Researcher: The target is the toxin ParE, from the Terrabacteria group: MFIRITPLALVDLQDIKKYIFAELQNQAAAENTLRKIIAAYKKLADVPFLGSSLATKIDVPTDYRFLISGAYLIFYKIEDRYISISRIIYGKRDYAKILFGELA

The starting binder is a nanobody: EVQLVESGGGLVQAGDSLRLSCTASGRTLSRAAVAWFRQAPGKEREFVSVIYWSRGITDYADSVRGRFSISADSAKNTVYLQMNSLKPEDTAVYYCAVDTVGTEPGEYYEWLFDHWGQGTQVTVSS

Modelled complex:
């Protein structure tokens, strides 16, 4: 399958890089974290169901799936010929609120 | 396990043409996106061009659009960058990079690419 990254997920990656660099003043750590996240979701091109269903974790009906990479959750959907990387969120955040807005 | 070897760099005069090659060793690149980036002295590495192997989609940085052309030869596992009407500002080390799964982003950041070549120097004198 092919990988698509949404504009919001691309911004999420940029924000993660900026946060790690600014907070830890360590460019190598920021780059390594990004590389691990990206390597994790690229596996989905061959193994679309590698992640877990979000529907088993929360009360909101959803077709989101997610992978865990270190402290981050990679949210994605399986669409016809594409894996759509939707959001990449620090795992301690209220990701349900982020994904579904005020409904969560 | 993917290895990239660039070739074709050199010293040329302004207005000349030059053709860079990037040969990939290893597995099939049918799903891949292959890009050229460049880095001038004292500057950050910048996107030049990309080709999506199986989809035939190409894209270019505005600074090279109309002068540079990217193409692929599947039989040789090779991507070419034809650089025409070269200017002194094109002077840089040119890098070949591959995204093995051909991610479709809105912008082409270097951290989206899995493997990189060693680079080849292009110098354009006035």
């Amino acid at each position: 399958m092919f990988i698509r990254i949404t504009p919001l997920a691309l911004v999420d990656l940029q924000d993660i890089k900026k946060y790690i660099f600014a907070e830890l003043q360590n460019q190598a750590a920021a780059e390594n974290t990004l590389r691990k996240i990206i390597a994790a979701y690229k596996k989905l091109a061959d193994v679309p169901f590698l992640g877990s269903s979000l529907a088993t974790k929360i009360d909101v009906p959803t077709d989101y799936r997610f992978l865990i990479s270190g402290a981050y959750l990679i949210f994605y959907k399986i669409e016809d010929r594409y894996i759509s990387i939707s959001r990449i969120i620090y795992g301690k955040r209220d990701y349900a609120k982020i994904l579904f807005g005020e409904l969560a | 396990e993917v290895q990239l070897v660039e070739s074709g760099g050199g010293l040329v005069q302004a207005g000349d043409s030059l053709r860079l090659s990037c040969t990939a060793s290893g597995r099939t690149l049918s799903r891949a996106a292959v890009a050229w980036f460049r880095q001038a002295p004292g500057k950050e590495r910048e996107f030049v061009s990309v080709i999506y192997w199986s989809r035939g989609i190409t894209d270019y940085a505005d600074s090279v659009r109309g002068r540079f052309s990217i193409s692929a030869d599947s039989a040789k596992n090779t991507v070419y960058l034809q650089m025409n009407s070269l200017k002194p500002e094109d002077t840089a080390v040119y890098y070949c990079a591959v995204d093995t799964v051909g991610t479709e982003p809105g912008e082409y950041y270097e951290w989206l690419f899995d493997h990189w070549g060693q680079g080849t120097q292009v110098t354009v004198s006035s």

Numbering is sequential along each chain, with no antibody scheme. How does the binder sit?

Modeller: CDR3 makes most of the contact. Its V101, T103 and E104 lie along the target's N-terminal strand, Y109, W111 and L112 rest on the helices, and D99 and D114 form salt bridges with target K42. R31 in CDR1 and R55 in CDR2 reach target F2. All structures here, and the effect of every mutation, come from computer prediction rather than measurement.

Researcher: What does E104K+L112R do?

Modeller: E104 pairs backbones with target I3 and touches Y82, while L112 lies against target L10 and hydrogen-bonds through its backbone to K42. The mutant is predicted to bind far more weakly, with no reliable placement. Added positive charge may suit the neighborhood of target R4 and K42 poorly.

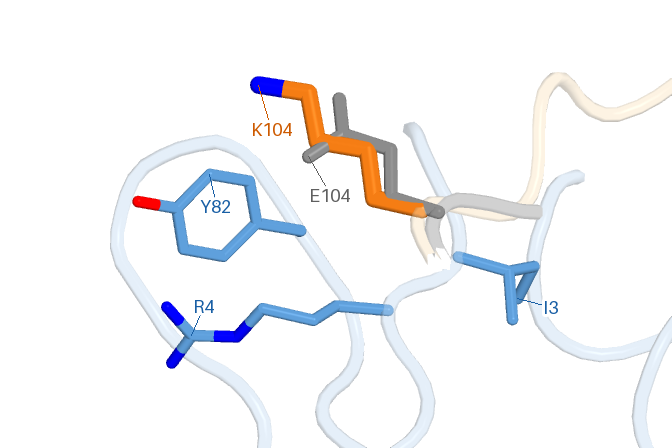
E104K beside target I3, R4 and Y82, with the old side chain gray, the new one orange and target residues blue. Each close-up shows one of several predicted models, with close polar atoms joined by dashes; the description keeps to bonds found in a majority of the models.

Researcher: And T103L+P105V?

Modeller: T103 rests on target I3 and I5, and P105 grazes I5 and L10. The prediction is essentially unchanged. L103 also reaches target Y41 and K42, and V105 settles against I5, but binder E110 now sits near target E31, and that repulsion may offset any gain.

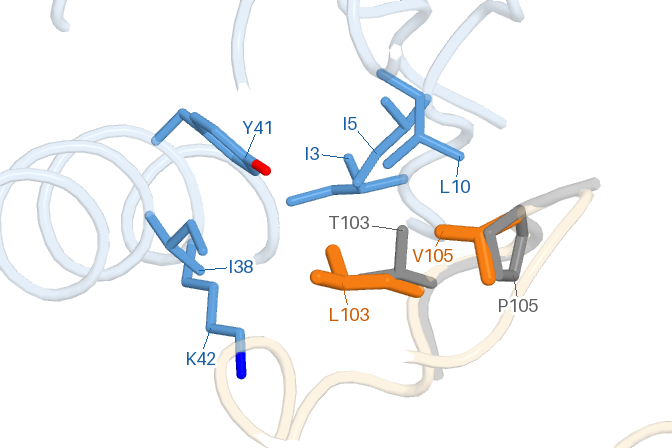
T103L+P105V with target I3, I5, Y41 and K42.

Researcher: What about T103L+P105F?

Modeller: It replaces the same two residues beside target I5, and comes out behind in the prediction. The pose changes, putting L103 on target I5 and L10, and F105 on L13, Q14, K17 and L34. Only position 105 differs from the previous mutant, so the ring is probably too bulky for the original arrangement.

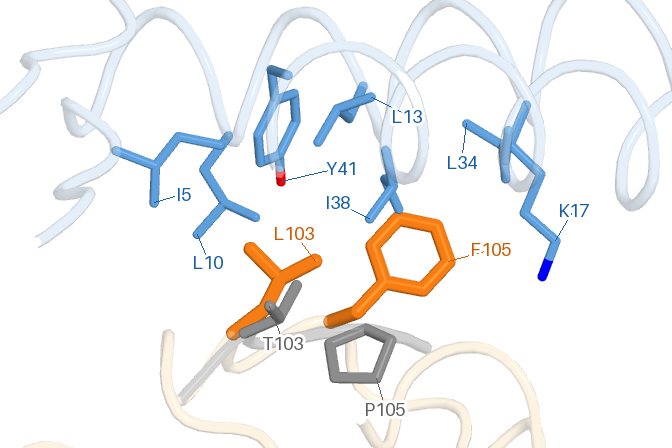
T103L+P105F near target I5, L13 and L34, with the old binder laid onto the new pose.

Researcher: How does G102N+D114N fare?

Modeller: G102 brushes target I3, and D114 pairs with target K42. The predicted effect is strongly negative, and no dependable pose emerges. Asparagine cannot form that salt bridge, and the loop may also need glycine's flexibility.

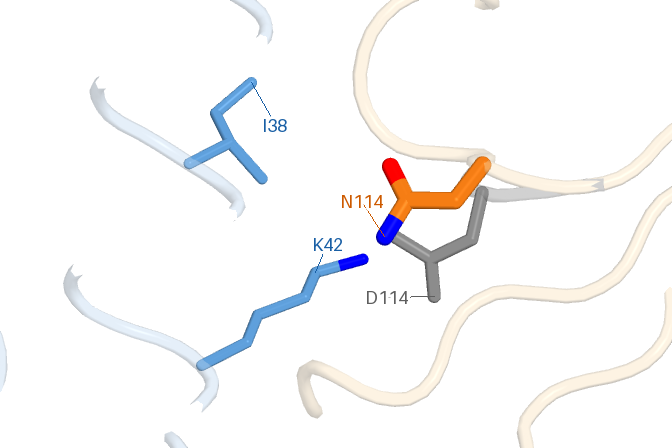
D114N with target I38 and K42, laid onto the earlier pose.

Researcher: Take R31S+V101T+Y109P.

Modeller: R31 touches target F2 and pairs with D46, V101 contacts target I3, K42 and A45, and Y109 lies on target L10 and hydrogen-bonds to Q14. This is expected to hurt badly, leaving the placement uncertain. A charge, a nonpolar contact and a ring are altered together, so no single cause stands out.

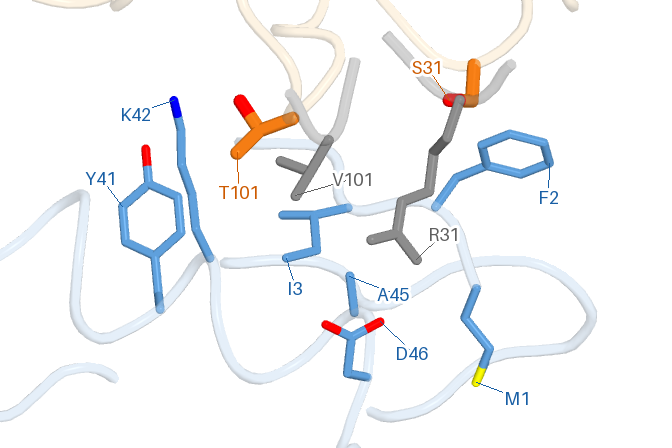
V101T+R31S with target F2, I3, K42 and D46.

Researcher: And R31K+G102S+T103N?

Modeller: R31 holds target F2 and D46, while G102 and T103 adjoin target I3. The mutant falls far behind in the prediction, without a settled pose. Lysine keeps the charge, so a polar asparagine facing the isoleucines, or the loss of glycine, seems the likelier trouble.

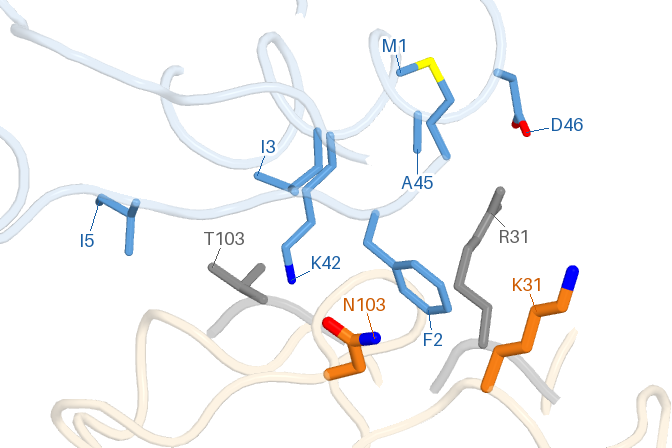
R31K+T103N with target F2, I3, I5 and D46.

Researcher: What happens with T103V+G106T?

Modeller: T103 sits on target I3 and I5, and G106 only skims target L10. The mutant is predicted to bind much more tightly and becomes the working design. V103 adds contact with target Y41 and K42, and T106 meets P7. Replacing a hydroxyl with a methyl plausibly suits this greasy patch, though either mutation could be responsible. The gain comes despite binder R31 leaving F2, V101 leaving A45 and L112 losing its hydrogen bond.

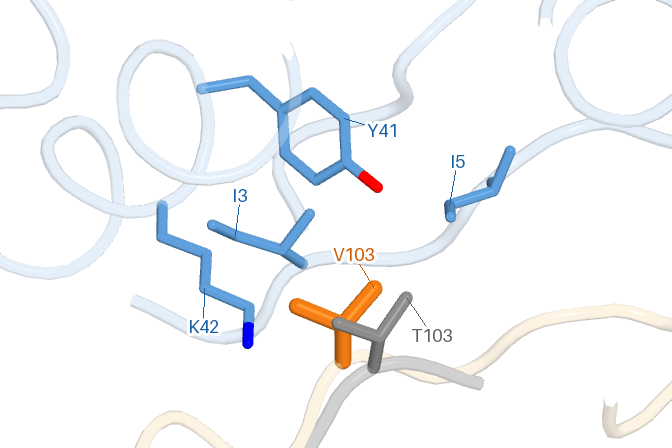
T103V with target I3, I5, Y41 and K42.

Researcher: From there, E104D+D114Y?

Modeller: E104 now pairs backbones with target I3 and I5, touches R4 and hydrogen-bonds to Y82, while D114 pairs with target K42. The predicted effect is sharply negative, with no trustworthy pose. Tyrosine forfeits the salt bridge, and aspartate may be too short or less suited to strand pairing.

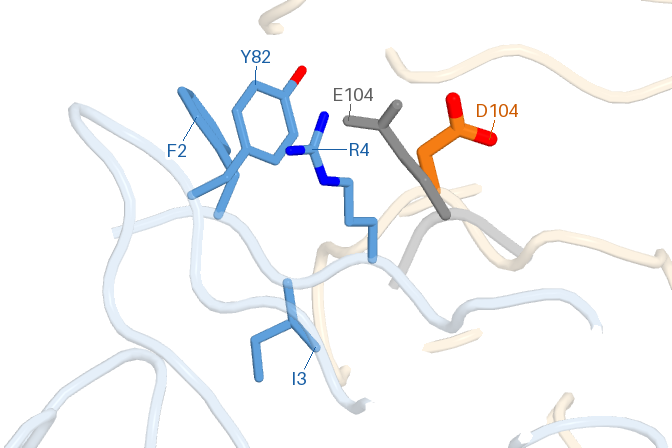
E104D with target I3, R4 and Y82, laid onto the earlier pose.

Researcher: What of R55A+Y109G?

Modeller: R55 leans on target F2, and Y109 covers target L10 and Q14. Predicted binding is far weaker, and the binder finds no clear position. Stripping the ring from the helix face could explain it, although position 55 shrinks too.

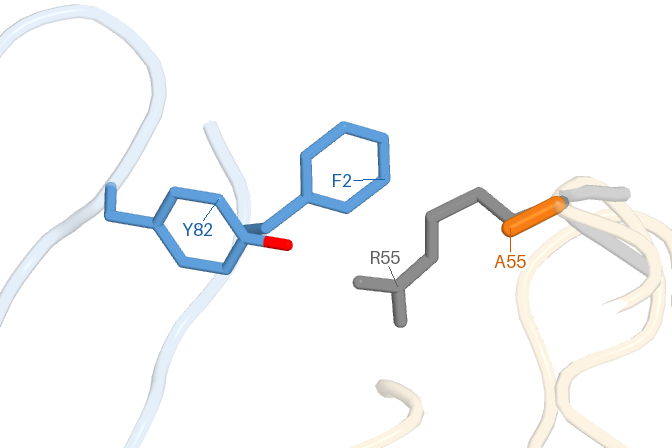
R55A with target F2 and Y82, laid onto the earlier pose.

Researcher: And E104D+L112W?

Modeller: E104 lines the target's strand, and L112 contacts target L10. The pair is expected to hurt greatly, and the pose is unresolved. Tryptophan may crowd the space by L10, but E104D is again a suspect.

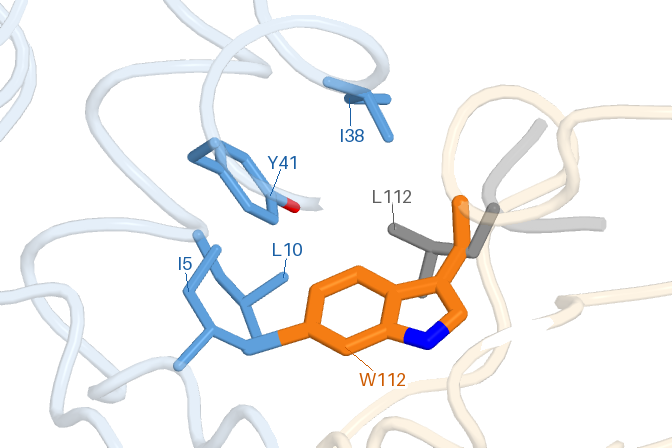
L112W with target I5, L10, I38 and Y41.

Researcher: How about R55P+V103A+P105S?

Modeller: R55 touches target F2, V103 nestles among I3, I5, Y41 and K42, and P105 grazes I5. The prediction comes out level, so the working design stays. P55 makes no lasting contact, A103 keeps I3 and I5, and S105 remains marginal. Binder V101 regains target A45 and L112 its bond to K42, perhaps compensating. R55 looks dispensable, which points toward Y109G in the earlier loss.

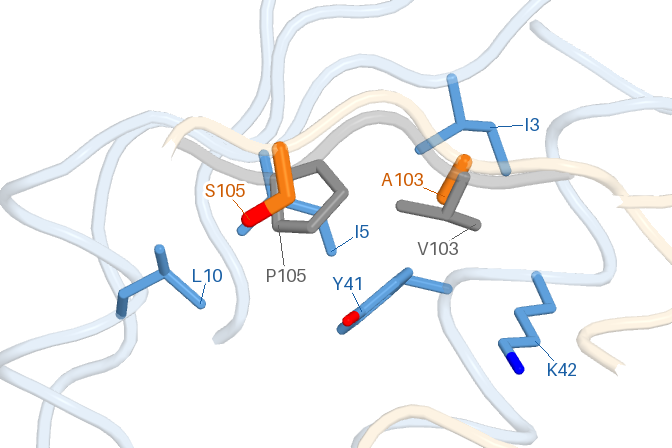
V103A+P105S with target I3, I5 and L10.

Researcher: Then R55W+V103F?

Modeller: These replace the contact with target F2 and the valine between I3, I5, Y41 and K42. The mutant comes out far behind in the prediction, with no convincing placement. Position 103 accepts alanine through leucine, so a rigid ring may overfill it, though the tryptophan could also interfere.

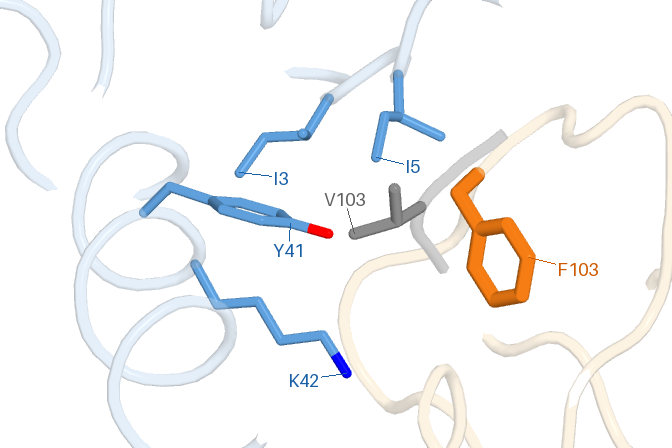
V103F with target I3, I5, Y41 and K42.

Researcher: What does P105A+Y109F do?

Modeller: P105 hardly reaches target I5, and Y109 lies on target L10 and Q14. The predicted effect is positive, making this the working design. Both new residues keep those contacts, while binder V103 gains target R4 and L112 recovers its bond to K42. The ring apparently needs no hydroxyl, and removing proline may let the loop settle.

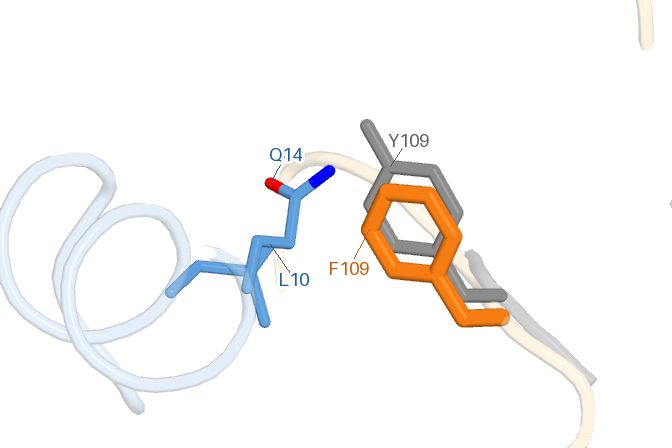
Y109F with target L10 and Q14.

Researcher: And F109L+W111Y+D114G?

Modeller: F109 covers target L10 and Q14, W111 spans L10, L13, Q14, L34 and I38, and D114 pairs with K42. The mutant is predicted to bind much more weakly and has no reliable pose. Smaller side chains on the helices or the missing salt bridge could each account for that.

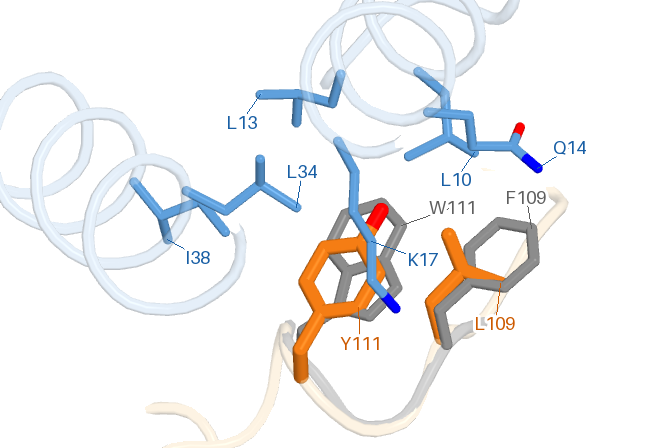
W111Y+F109L with target L10, L13, Q14 and L34, laid onto the earlier pose.

Researcher: What about R55N+E107Y+W111D?

Modeller: R55 rests on target F2, E107 brushes L10, and W111 spreads across the nonpolar patch around L13 and L34. The mutant comes out ahead in the prediction and becomes the working design. Y107 lies on target L10 and Q14, hydrogen-bonding to Q14 and the V11 backbone. D111 touches target L34 and forms a salt bridge with K17, and binder F109 extends to L13. N55 has no steady partner, and binder E104 leaves target Y82. The new ring and charge pair seem to more than replace the tryptophan.

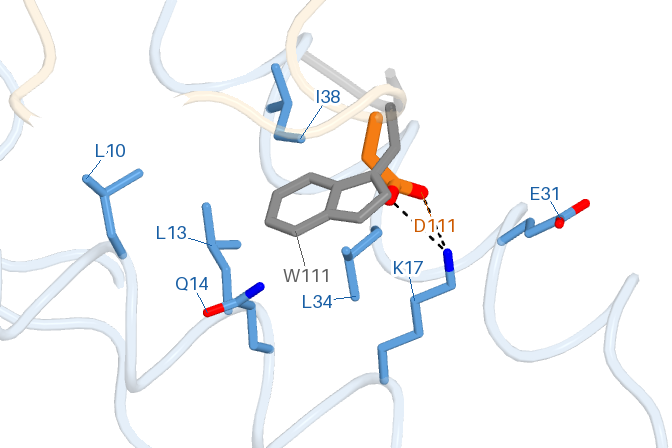
W111D with target L13, K17, L34 and I38.

Researcher: Now D99Y+E104D+L112M?

Modeller: D99 pairs with target K42, E104 runs along I3, R4 and I5, and L112 contacts L10 and K42. This is expected to hurt severely, with no well-defined pose. Tyrosine removes a salt bridge. E104D also accompanies another large loss, though it never appears alone.

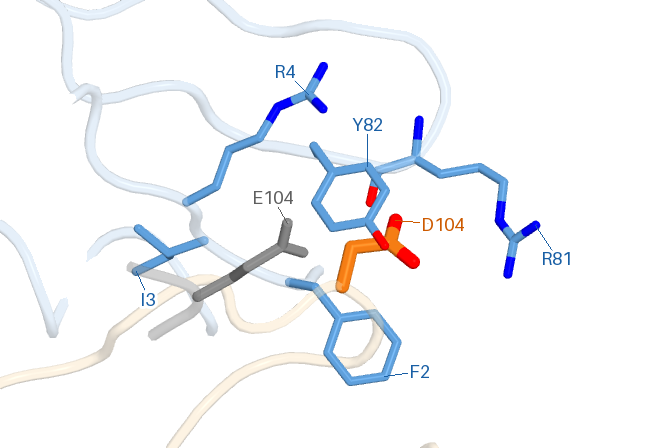
E104D with target I3, R4 and Y82, laid onto the earlier pose.

Researcher: And T106M+D111W?

Modeller: T106 touches target P7, and D111 contacts target K17 and L34. The predicted effect is heavily negative. M106 keeps P7 and W111 returns to L13, L34 and I38, but the K17 salt bridge goes. Binder Y107 loses its hydrogen bonds and F109 leaves L13, suggesting that tryptophan disturbs the neighboring rings, although methionine may contribute.

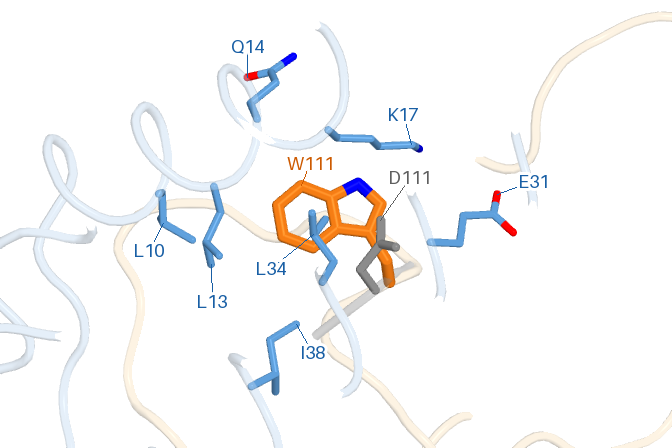
D111W with target L13, K17, L34 and I38.

Researcher: What about Y107E+F109Y?

Modeller: Y107 hydrogen-bonds to target V11 and Q14, and F109 covers L10, L13 and Q14. Predicted binding is far weaker, and the placement is uncertain. Both residues are tolerated in the starting design, but with W111 gone, the binder probably depends on Y107 and F109 to cover this helix.

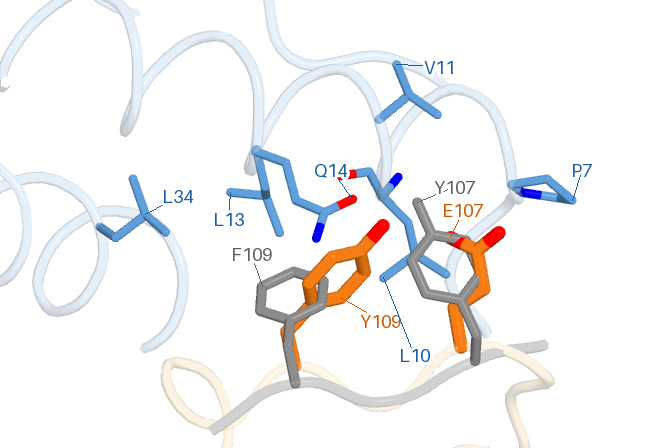
F109Y+Y107E with target L10, V11, L13 and Q14, laid onto the earlier pose.

Researcher: And F109N+D114E?

Modeller: F109 lies across target L10, L13 and Q14, and D114 pairs with K42. The mutant comes out behind in the prediction. E114 preserves the salt bridge, whereas N109 only grazes Q14 and binder Y107 loses its hydrogen bonds. The missing ring is therefore the likelier cause.

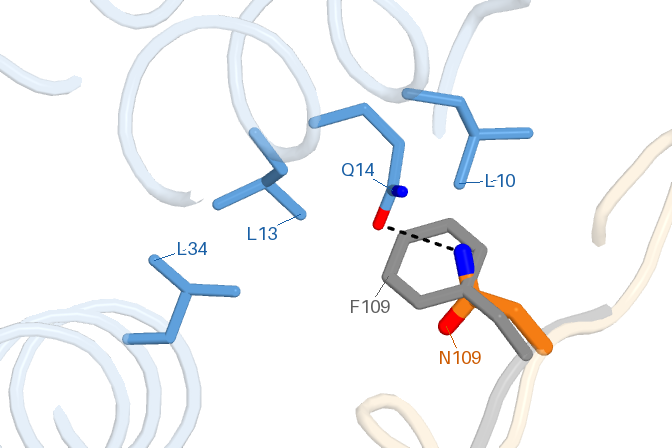
F109N with target L10, L13 and Q14.

Researcher: Which design is best overall?

Modeller: The one carrying R55N+T103V+P105A+G106T+E107Y+Y109F+W111D: EVQLVESGGGLVQAGDSLRLSCTASGRTLSRAAVAWFRQAPGKEREFVSVIYWSNGITDYADSVRGRFSISADSAKNTVYLQMNSLKPEDTAVYYCAVDTVGVEATYYFEDLFDHWGQGTQVTVSS

It is predicted to bind far more tightly than the start, with a confidently modelled interface.

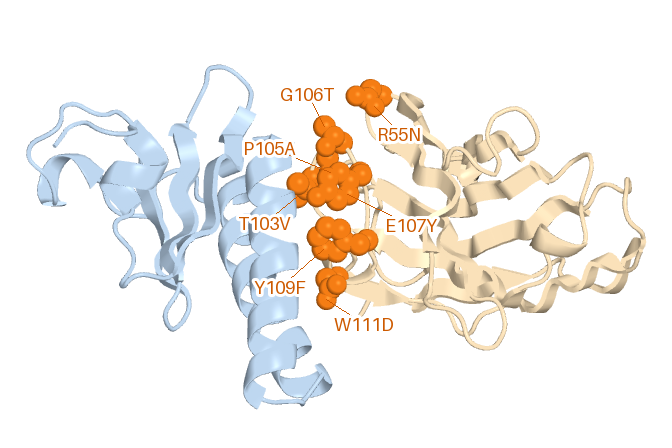
The final complex, with the target pale blue, the binder pale orange and side chains that differ from the start as orange spheres.

Researcher: So what does this target want from a binder?

Modeller: The predictions favor a CDR3 that pairs backbones with target I3 and I5, with glutamate at 104 and a modest nonpolar residue such as valine at 103. They favor rings against the L10, L13 and Q14 helix face, tyrosine at 107 and phenylalanine at 109, with leucine at 112 and threonine at 106 by target P7. They also favor matched charges: acids at 99 and 114 for target K42, aspartate at 111 for K17 when those rings are present, and arginine at 31 for D46.

Binder positions 55 and 105 allow more variety. The predictions argue against rings at 103 or 105, losing the ring at 109, altering G102, E104 or L112, and neutralizing the acids around K42, though most of these warnings rest on combined mutations.